# Designing a minibinder against a dihydrodipicolinate synthase family protein

Target, a dihydrodipicolinate synthase family protein from Pseudomonadota: MPLSLELIGRLLKEYEGTVVGLKDSSGDWRNTEAVLKAYPSLATFCGSEVFLLKTLQAGGAGSITATANVNIVPIRRVYERWQEKEASELQKKINAVRKTFEGYVTIPAMKAIIAQYYDSPQWRTVRPPLQAQHPNDTQLLRDSLTQLGFEM

Starting binder, 84 residues: MDVDDVVQEAVNLVDDPDPIVRVAESPDGTLFVELETSDGTRLYLIYGRDPDDPDSPWPPLAAIVVDPDGSSMTLFFRRRRRSS

This is the structural model for those sequences.
Amino acid sequence: MPLSLELIGRLLKEYEGTVVGLKDSSGDWRNTEAVLKAYPSLATFCGSEVFLLKTLQAGGAGSITATANVNIVPIRRVYERWQEKEASELQKKINAVRKTFEGYVTIPAMKAIIAQYYDSPQWRTVRPPLQAQHPNDTQLLRDSLTQLGFEM
Amino acid sequence: MDVDDVVQEAVNLVDDPDPIVRVAESPDGTLFVELETSDGTRLYLIYGRDPDDPDSPWPPLAAIVVDPDGSSMTLFFRRRRRSS
């Protein structure tokens, strides 16, 4: 068992009863699958919608992704209909949108789309400054909290 | 619970006798604890501080586990209800 997966287990024991769920941001299905097999009662979310159908079929809870801000209806449809025989076609549609973003430098393309929506009242939010000691940690923190609905 | 107790609890979570420990506090009182093991695995524990809550800052709001290759997994903990 990888050391990180063992550490997840120790966290689950230490905070028994308080852990709500887990998001796997690795981008690697094998990591999501390993968590689902090791901790089947943990609500596990994949971090990329390309794994949404596989995650649901393996007993996971769904996906938490930044691209949901621009593709929420098709992604929700996979979540609602994953047991139906058309589910693989629904998954292919959201994969195509995700691949379009990956074909362009994704962070600037997402920033451009989000900036368009920031000029509307429904997207105006207060984003408190976070003073993390490590720049990559700041991005990880903001992504995780935003994806779970924390107001930043 | 005081910050030193929180840090010691975090150290006990990693199976490493001498992890690298870094601590930071943001202006809004969010406490960050980073532990790095000798194999390069990193654990970030994020705590909210509320001076009106005797159990603050425990438990954490989130835990982020990062593999040596940079892959991450985030655990989320039960939120306390925000009150007016």
């Amino acid at each position: 068992m990888p050391l990180s997966l063992e550490l997840i287990g120790r966290l689950l024991k230490e905070y028994e009863g308080t852990v709500v769920g887990l998001k796997d941001s690795s981008g690697d299905w094998r990591n999501t699958e390993a968590v689902l097999k090791a901790y089947p009662s943990l609500a596990t979310f994949c971090g990329s919608e390309v794994f949404l159908l596989k995650t649901l079929q393996a007993g996971g809870a769904g996906s938490i992704t930044a691209t949901a801000n621009v593709n929420i209806v098709p992604i929700r449809r996979v979540y609602e209909r994953w047991q139906e025989k058309e589910a693989s076609e629904l998954q292919k549609k959201i994969n195509a949108v995700r691949k379009t973003f990956e074909g362009y430098v994704t962070i600037p393309a997402m920033k451009a789309i989000i900036a368009q929506y920031y000029d509307s009242p429904q997207w105006r939010t207060v984003r408190p400054p976070l003073q993390a000691q490590h720049p990559n940690d700041t991005q990880l923190l903001r992504d995780s909290l935003t994806q779970l609905g924390f107001e930043m | 619970m005081d910050v030193d107790d929180v840090v010691q609890e975090a150290v006990n979570l990693v199976d490493d006798p001498d992890p690298i420990v870094r601590v930071a506090e943001s202006p809004d009182g969010t406490l960050f604890v980073e532990l790095e093991t000798s194999d390069g695995t990193r654990l970030y524990l994020i705590y909210g501080r509320d001076p009106d809550d005797p159990d603050s800052p425990w438990p954490p709001l989130a835990a982020i586990v990062v593999d040596p290759d940079g892959s991450s997994m985030t655990l989320f903990f039960r939120r306390r209800r925000r009150s007016s």

The site combines a helical face of the target, including Leu7, Ile8, Leu11 and Tyr15, with a strand running from Val20 to Asp24. The binder's fifth strand pairs with this strand through backbone hydrogen bonds, while its first helix and neighbouring strands cover the helical face.

All structures and outcomes here are computed, and none has been confirmed by experiment. Each round mutates the binder and compares the result with the current lead, which is initially the starting design.

## Round 1: E9Q

For the E9Q variant, predicted binding is about the same. Glu9, in the binder's first helix, lies near the like charge of target Glu14. Neutral glutamine instead hydrogen-bonds to Glu14 and packs against it, and the pose shifts. The chemistry looks more compatible but brings no clear benefit, so the starting design remains the current lead.

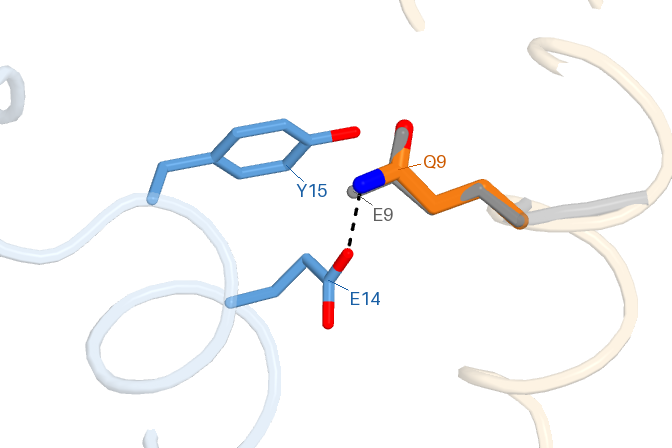
E9Q near target Glu14 and Tyr15, with the old binder laid onto the new pose, the old side chain gray, the new one orange and target residues blue. Only one of the repeated predictions is pictured each time, with dashes for its possible hydrogen bonds; the text counts only contacts that most of the models share.

## Round 2: A63I and F77M

In terms of predicted binding, A63I with F77M is neither a gain nor a loss. On the binder's fourth strand, isoleucine keeps alanine's contact with target Leu11 and also reaches Tyr15. On the fifth, methionine lies against target Tyr15, Thr18 and Val19, as phenylalanine does. Both positions stay hydrophobic, which may explain the tolerance, although opposing effects could cancel. Neither mutation is kept.

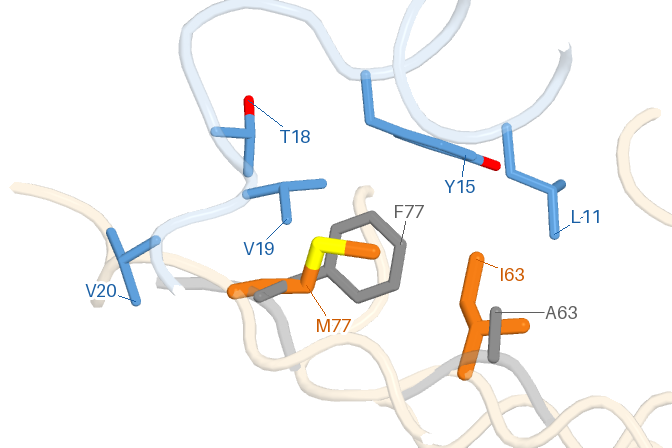
A63I and F77M with target Leu11, Tyr15, Thr18, Val19 and Val20.

## Round 3: L75Q

In the presence of L75Q, modelled binding appears greatly diminished. Leu75, on the binder's fifth strand, nestles among target Ile8, Leu11, Val19 and Leu22. With glutamine, the complex cannot be placed reliably, so there are no new contacts to interpret. A polar amide probably finds too little compensation for losing water in such nonpolar surroundings. Leucine stays.

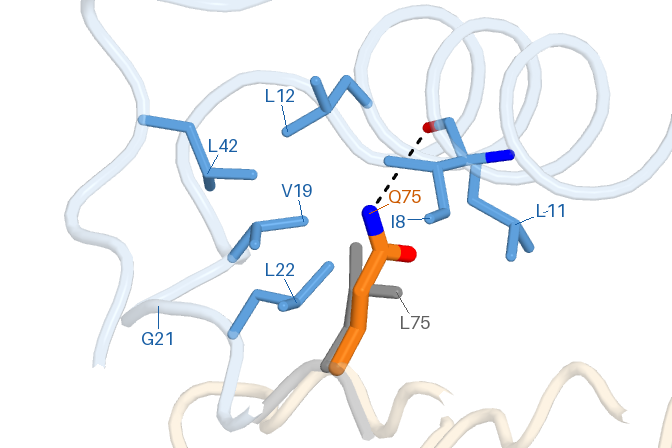
L75Q among target Ile8, Leu11, Leu12, Val19, Leu22 and Leu42.

## Round 4: L43K

The L43K variant is predicted to bind worse. Leu43, on the binder's third strand, rests against target Leu7. Lysine touches both Leu7 and Leu11, but binder Leu13 loses its hold on target Arg10 and Glu14, and binder Ala63 leaves target Leu11. A charge beside these leucines may unsettle the surrounding fit, and the mutation is dropped.

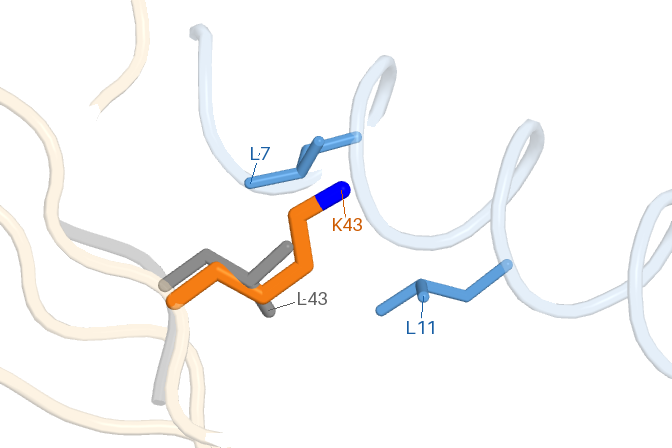
L43K beside target Leu7 and Leu11.

## Round 5: D67E and R78Y

D67E with R78Y leaves predicted binding level with the current lead. On the binder's fourth strand, the longer glutamate retains aspartate's hydrogen bond to target Ser4 and adds packing there. In the loop after the fifth strand, tyrosine gives up arginine's hydrogen bond to the target Gly17 backbone and picks up contact with Val19. Backbone pairing with target Thr18 survives, as it needs no particular side chain. The pair is not adopted.

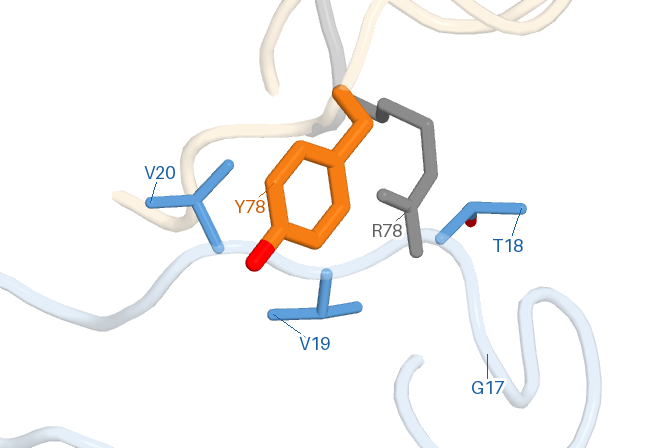
R78Y alongside target Gly17, Thr18, Val19 and Val20.

## Round 6: M73E

With M73E, computed binding appears much weaker, and the mutation is rejected. Met73, on the binder's fifth strand, fits against target Ser4, Ile8, Leu22 and Asp24. The glutamate variant yields no dependable binding arrangement. The likely cost is a very polar group beside Ile8 and Leu22, perhaps compounded by repulsion from Asp24.

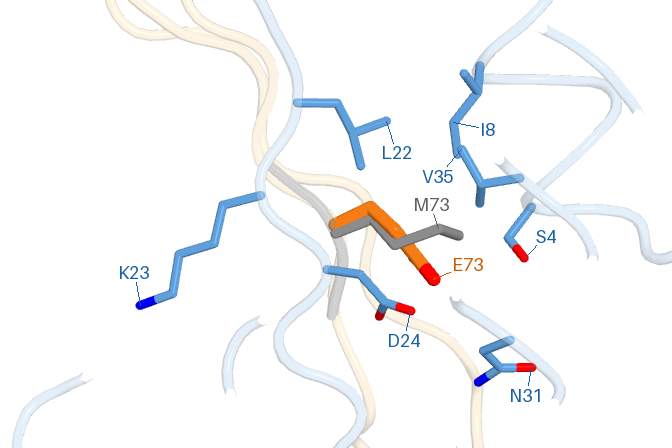
M73E with target Ser4, Ile8, Leu22, Asp24 and nearby residues.

## Round 7: A10G and D67E

For the variant combining A10G and D67E, predicted binding is better. Position 10, in the binder's first helix, has no consistent target contact as either alanine or glycine. Glu67 keeps the hydrogen bond to target Ser4 and adds bonding to its backbone. Elsewhere, binder Glu9 now packs against target Glu14 and Tyr15 and hydrogen-bonds to Tyr15.

Glycine might let the helix settle differently, and glutamate's reach might help, but neither mutation is tested alone. Both pass into the new current lead.

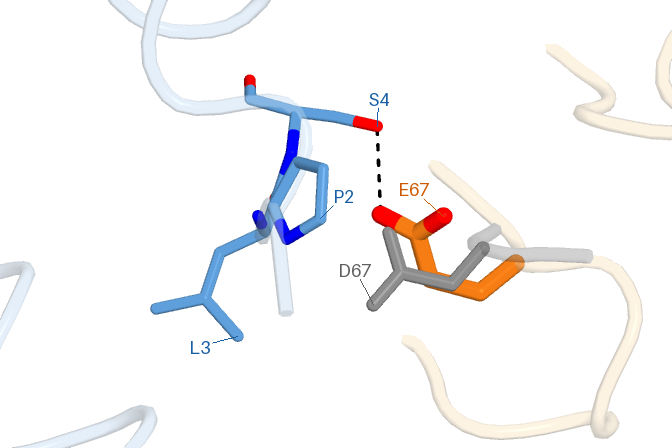
D67E near target Pro2, Leu3 and Ser4.

## Round 8: T41Y and F77H

In terms of predicted binding, T41Y with F77H is a large step backward. Thr41, on the binder's third strand, only grazes target Leu7, whereas tyrosine leans on Leu3. His77 retains phenylalanine's contacts with target Tyr15, Thr18 and Val19 and adds a hydrogen bond to Thr18. Histidine may be too polar here, or tyrosine too bulky at 41, but their effects cannot be separated. Both are discarded.

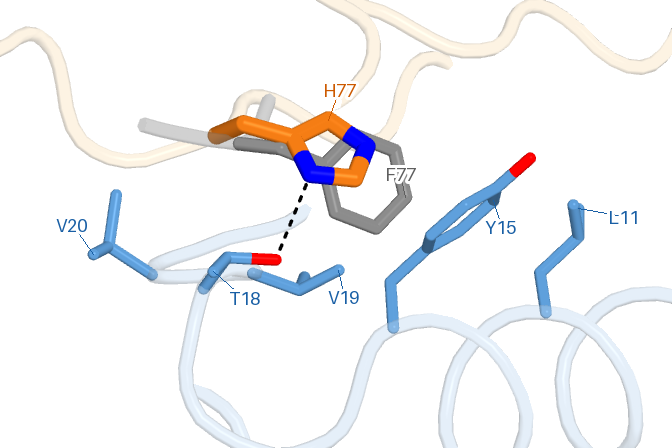
F77H with target Leu11, Tyr15, Thr18, Val19 and Val20.

## Round 9: D15R

In the presence of D15R, modelled binding appears enhanced. Asp15, in a binder loop, makes only slight contact with target Arg10. Arginine packs against Arg10 despite their shared positive charge. Binder Val65 also regains contact with target Ser4, and binder Leu75 reaches target Leu42. Simple charge matching would favor aspartate, so the added packing may outweigh the repulsion. D15R joins the current lead.

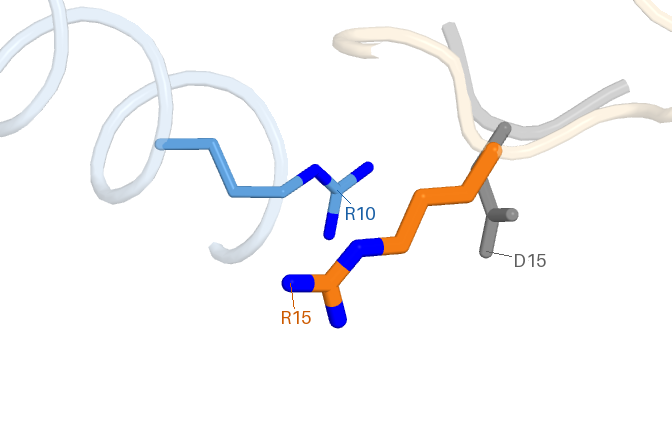
D15R next to target Arg10.

## Round 10: T41L

The T41L variant is expected to bind about as well as the current lead. Where the binder's threonine hardly meets target Leu7, leucine packs against both Leu3 and Leu7. However, binder Val65 and Leu75 lose contact with target Ile8, and Leu75 also leaves target Leu12. Gains at the edge may be offset nearer the centre, and threonine stays.

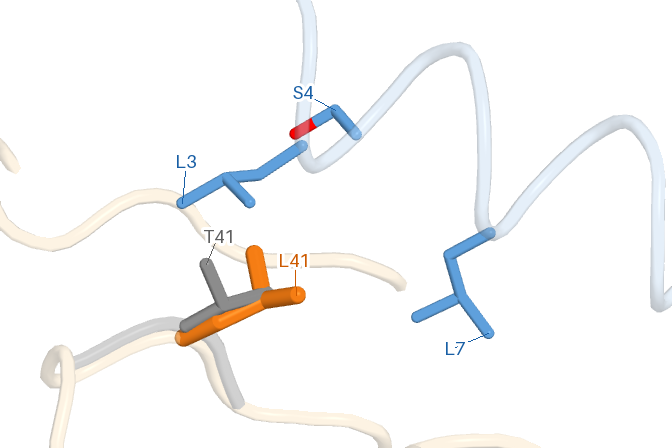
T41L near target Leu3, Ser4 and Leu7.

## Round 11: M73Q

For predicted binding, M73Q is a major setback. Glutamine preserves methionine's contacts with target Ile8, Leu22 and Asp24 and even hydrogen-bonds to Asp24. Farther away, binder Leu43 loses target Leu7, and binder Trp58 loses target Tyr15 and Thr18. Since glutamate and neutral glutamine both fare badly, charge alone is an insufficient explanation. Position 73 seems to need a nonpolar side chain, and methionine is retained.

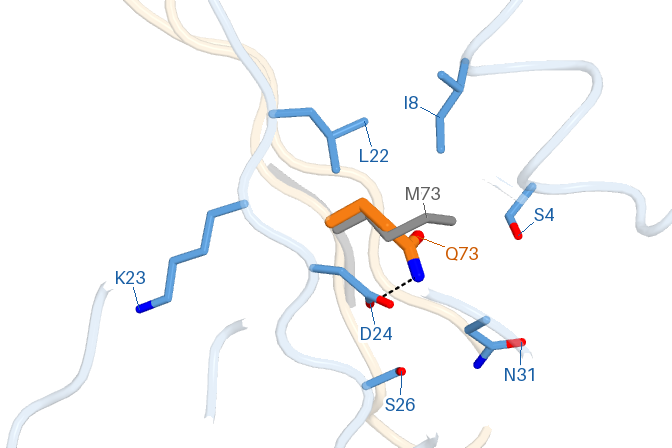
M73Q with target Ser4, Ile8, Leu22, Asp24 and nearby residues.

## Round 12: R15H

With R15H, computed binding appears diminished. Histidine in this binder loop still packs against target Arg10 and replaces the like-charge pairing with a hydrogen bond. That looks favorable, so the local contacts do not explain the decline. Binder Leu75 does lose target Ile8 and Leu42 while gaining Val19, which could reflect a poorer overall fit. Arginine remains in the current lead.

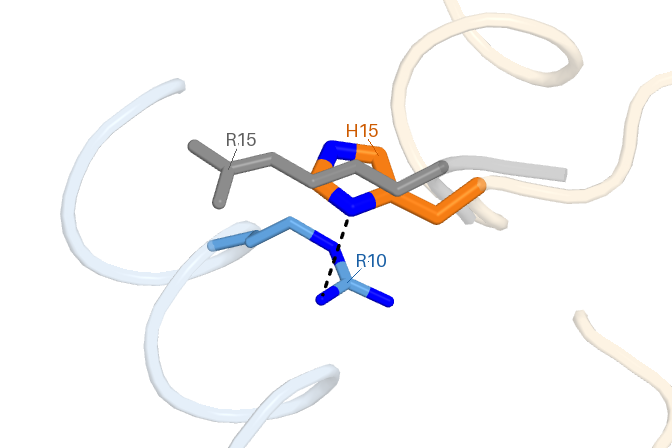
R15H next to target Arg10.

## Round 13: L13F

For the L13F variant, predicted binding is far worse. Leu13, in the binder's first helix, fits against target Arg10, Leu11, Glu14 and Tyr15. Phenylalanine keeps the backbone hydrogen bond to Arg10 but no longer packs against that residue. Other binder contacts also disappear, including Glu9's packing on target Tyr15 and Leu43's on target Leu11. The rigid ring may be too large for this space, and leucine is kept.

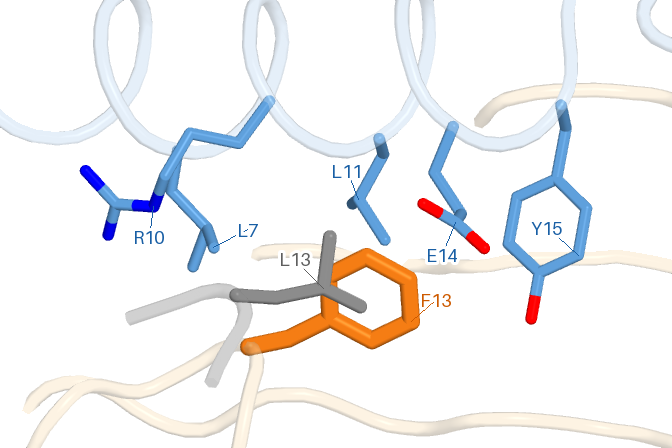
L13F among target Leu7, Arg10, Leu11, Glu14 and Tyr15.

## Round 14: F77Y

In terms of modelled binding, F77Y is a step backward and is not adopted. Tyrosine touches target Tyr15, Thr18 and Val19 just as phenylalanine does, but its hydroxyl gains no hydrogen bond to the target. Binder Leu43 loses target Leu7, while binder Val65 and Glu67 lose packing on target Ser4. A preference for nonpolar side chains at 77 would fit the methionine and histidine results too, though each of those involves a second mutation.

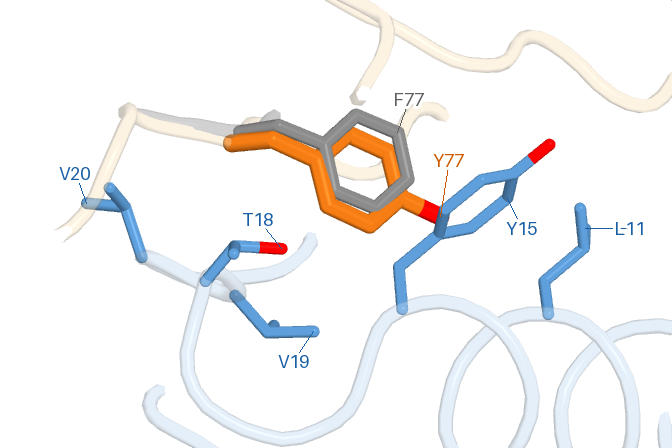
F77Y with target Leu11, Tyr15, Thr18, Val19 and Val20.

## Round 15: D39I

In the presence of D39I, predicted binding appears weaker. Asp39, in a binder loop, just brushes target Leu3, and isoleucine turns this into hydrophobic packing. Meanwhile, binder Met73 loses target Leu22 and binder Leu75 loses target Leu42. The new peripheral contact may come at the expense of more valuable central ones, so aspartate stays.

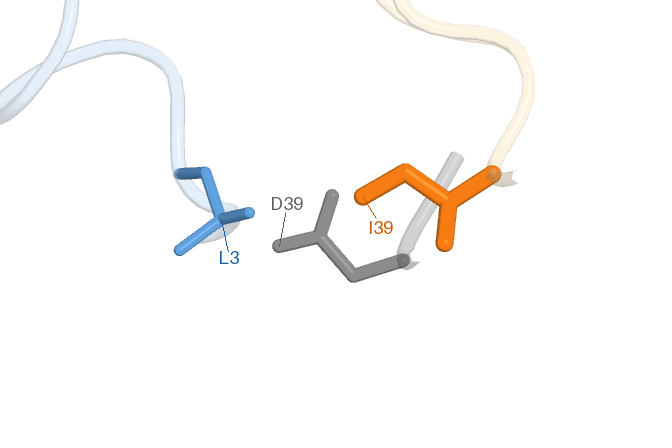
D39I beside target Leu3.

## Round 16: E9Q

For E9Q, now made alongside A10G, D15R and D67E, predicted binding is better. The binder's Glu9 touches target Glu14 and Tyr15 and hydrogen-bonds to Tyr15, but still faces Glu14's negative charge. Glutamine gives up the Tyr15 contacts, removes the repulsion and hydrogen-bonds to Glu14.

E9Q is carried forward. The same mutation makes no clear difference in round 1, so its value seems to depend on the rest of the binder, perhaps because Glu9 now sits more closely against Glu14.

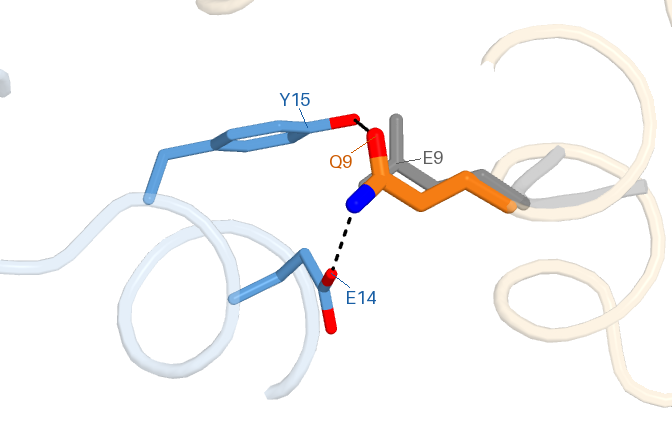
E9Q near target Glu14 and Tyr15, with the old binder laid onto the new pose.

## The final design

The best design carries E9Q, A10G, D15R and D67E. Its interface is modelled with confidence, and it is predicted to bind far better than the starting design.

Final binder: MDVDDVVQQGVNLVRDPDPIVRVAESPDGTLFVELETSDGTRLYLIYGRDPDDPDSPWPPLAAIVVEPDGSSMTLFFRRRRRSS

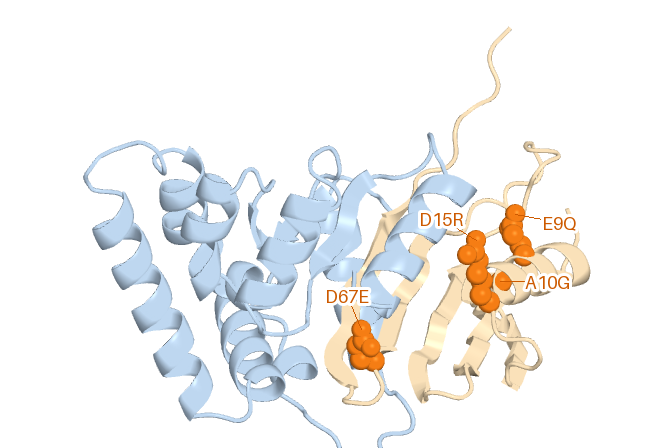
The whole final complex, with the target pale blue, the binder pale orange and the side chains that differ from the start shown as orange spheres.

## What this target wants from a binder

The predictions favor a strand that pairs with the target's backbone and presents nonpolar side chains to its helical face. Binder Met73 and Leu75 cover the patch around target Ile8 and Leu22, while binder Phe77 meets target Tyr15, Thr18 and Val19. Binder Leu13 and Leu43 add packing around target Leu11, with leucine preferred to phenylalanine at 13 and to lysine at 43.

At the rim, the predictions favor neutral glutamine at binder position 9, facing target Glu14, once the other retained mutations are present. Arginine at binder position 15 outperforms aspartate and histidine beside target Arg10. Glu67, which hydrogen-bonds to target Ser4, is supported only together with binder Gly10.

The changes to avoid are polar or charged replacements in the hydrophobic centre, even ones that add a hydrogen bond, and aromatic bulk at position 13. Extra hydrophobic contact with target Leu3, from binder position 39 or 41, brings no predicted gain.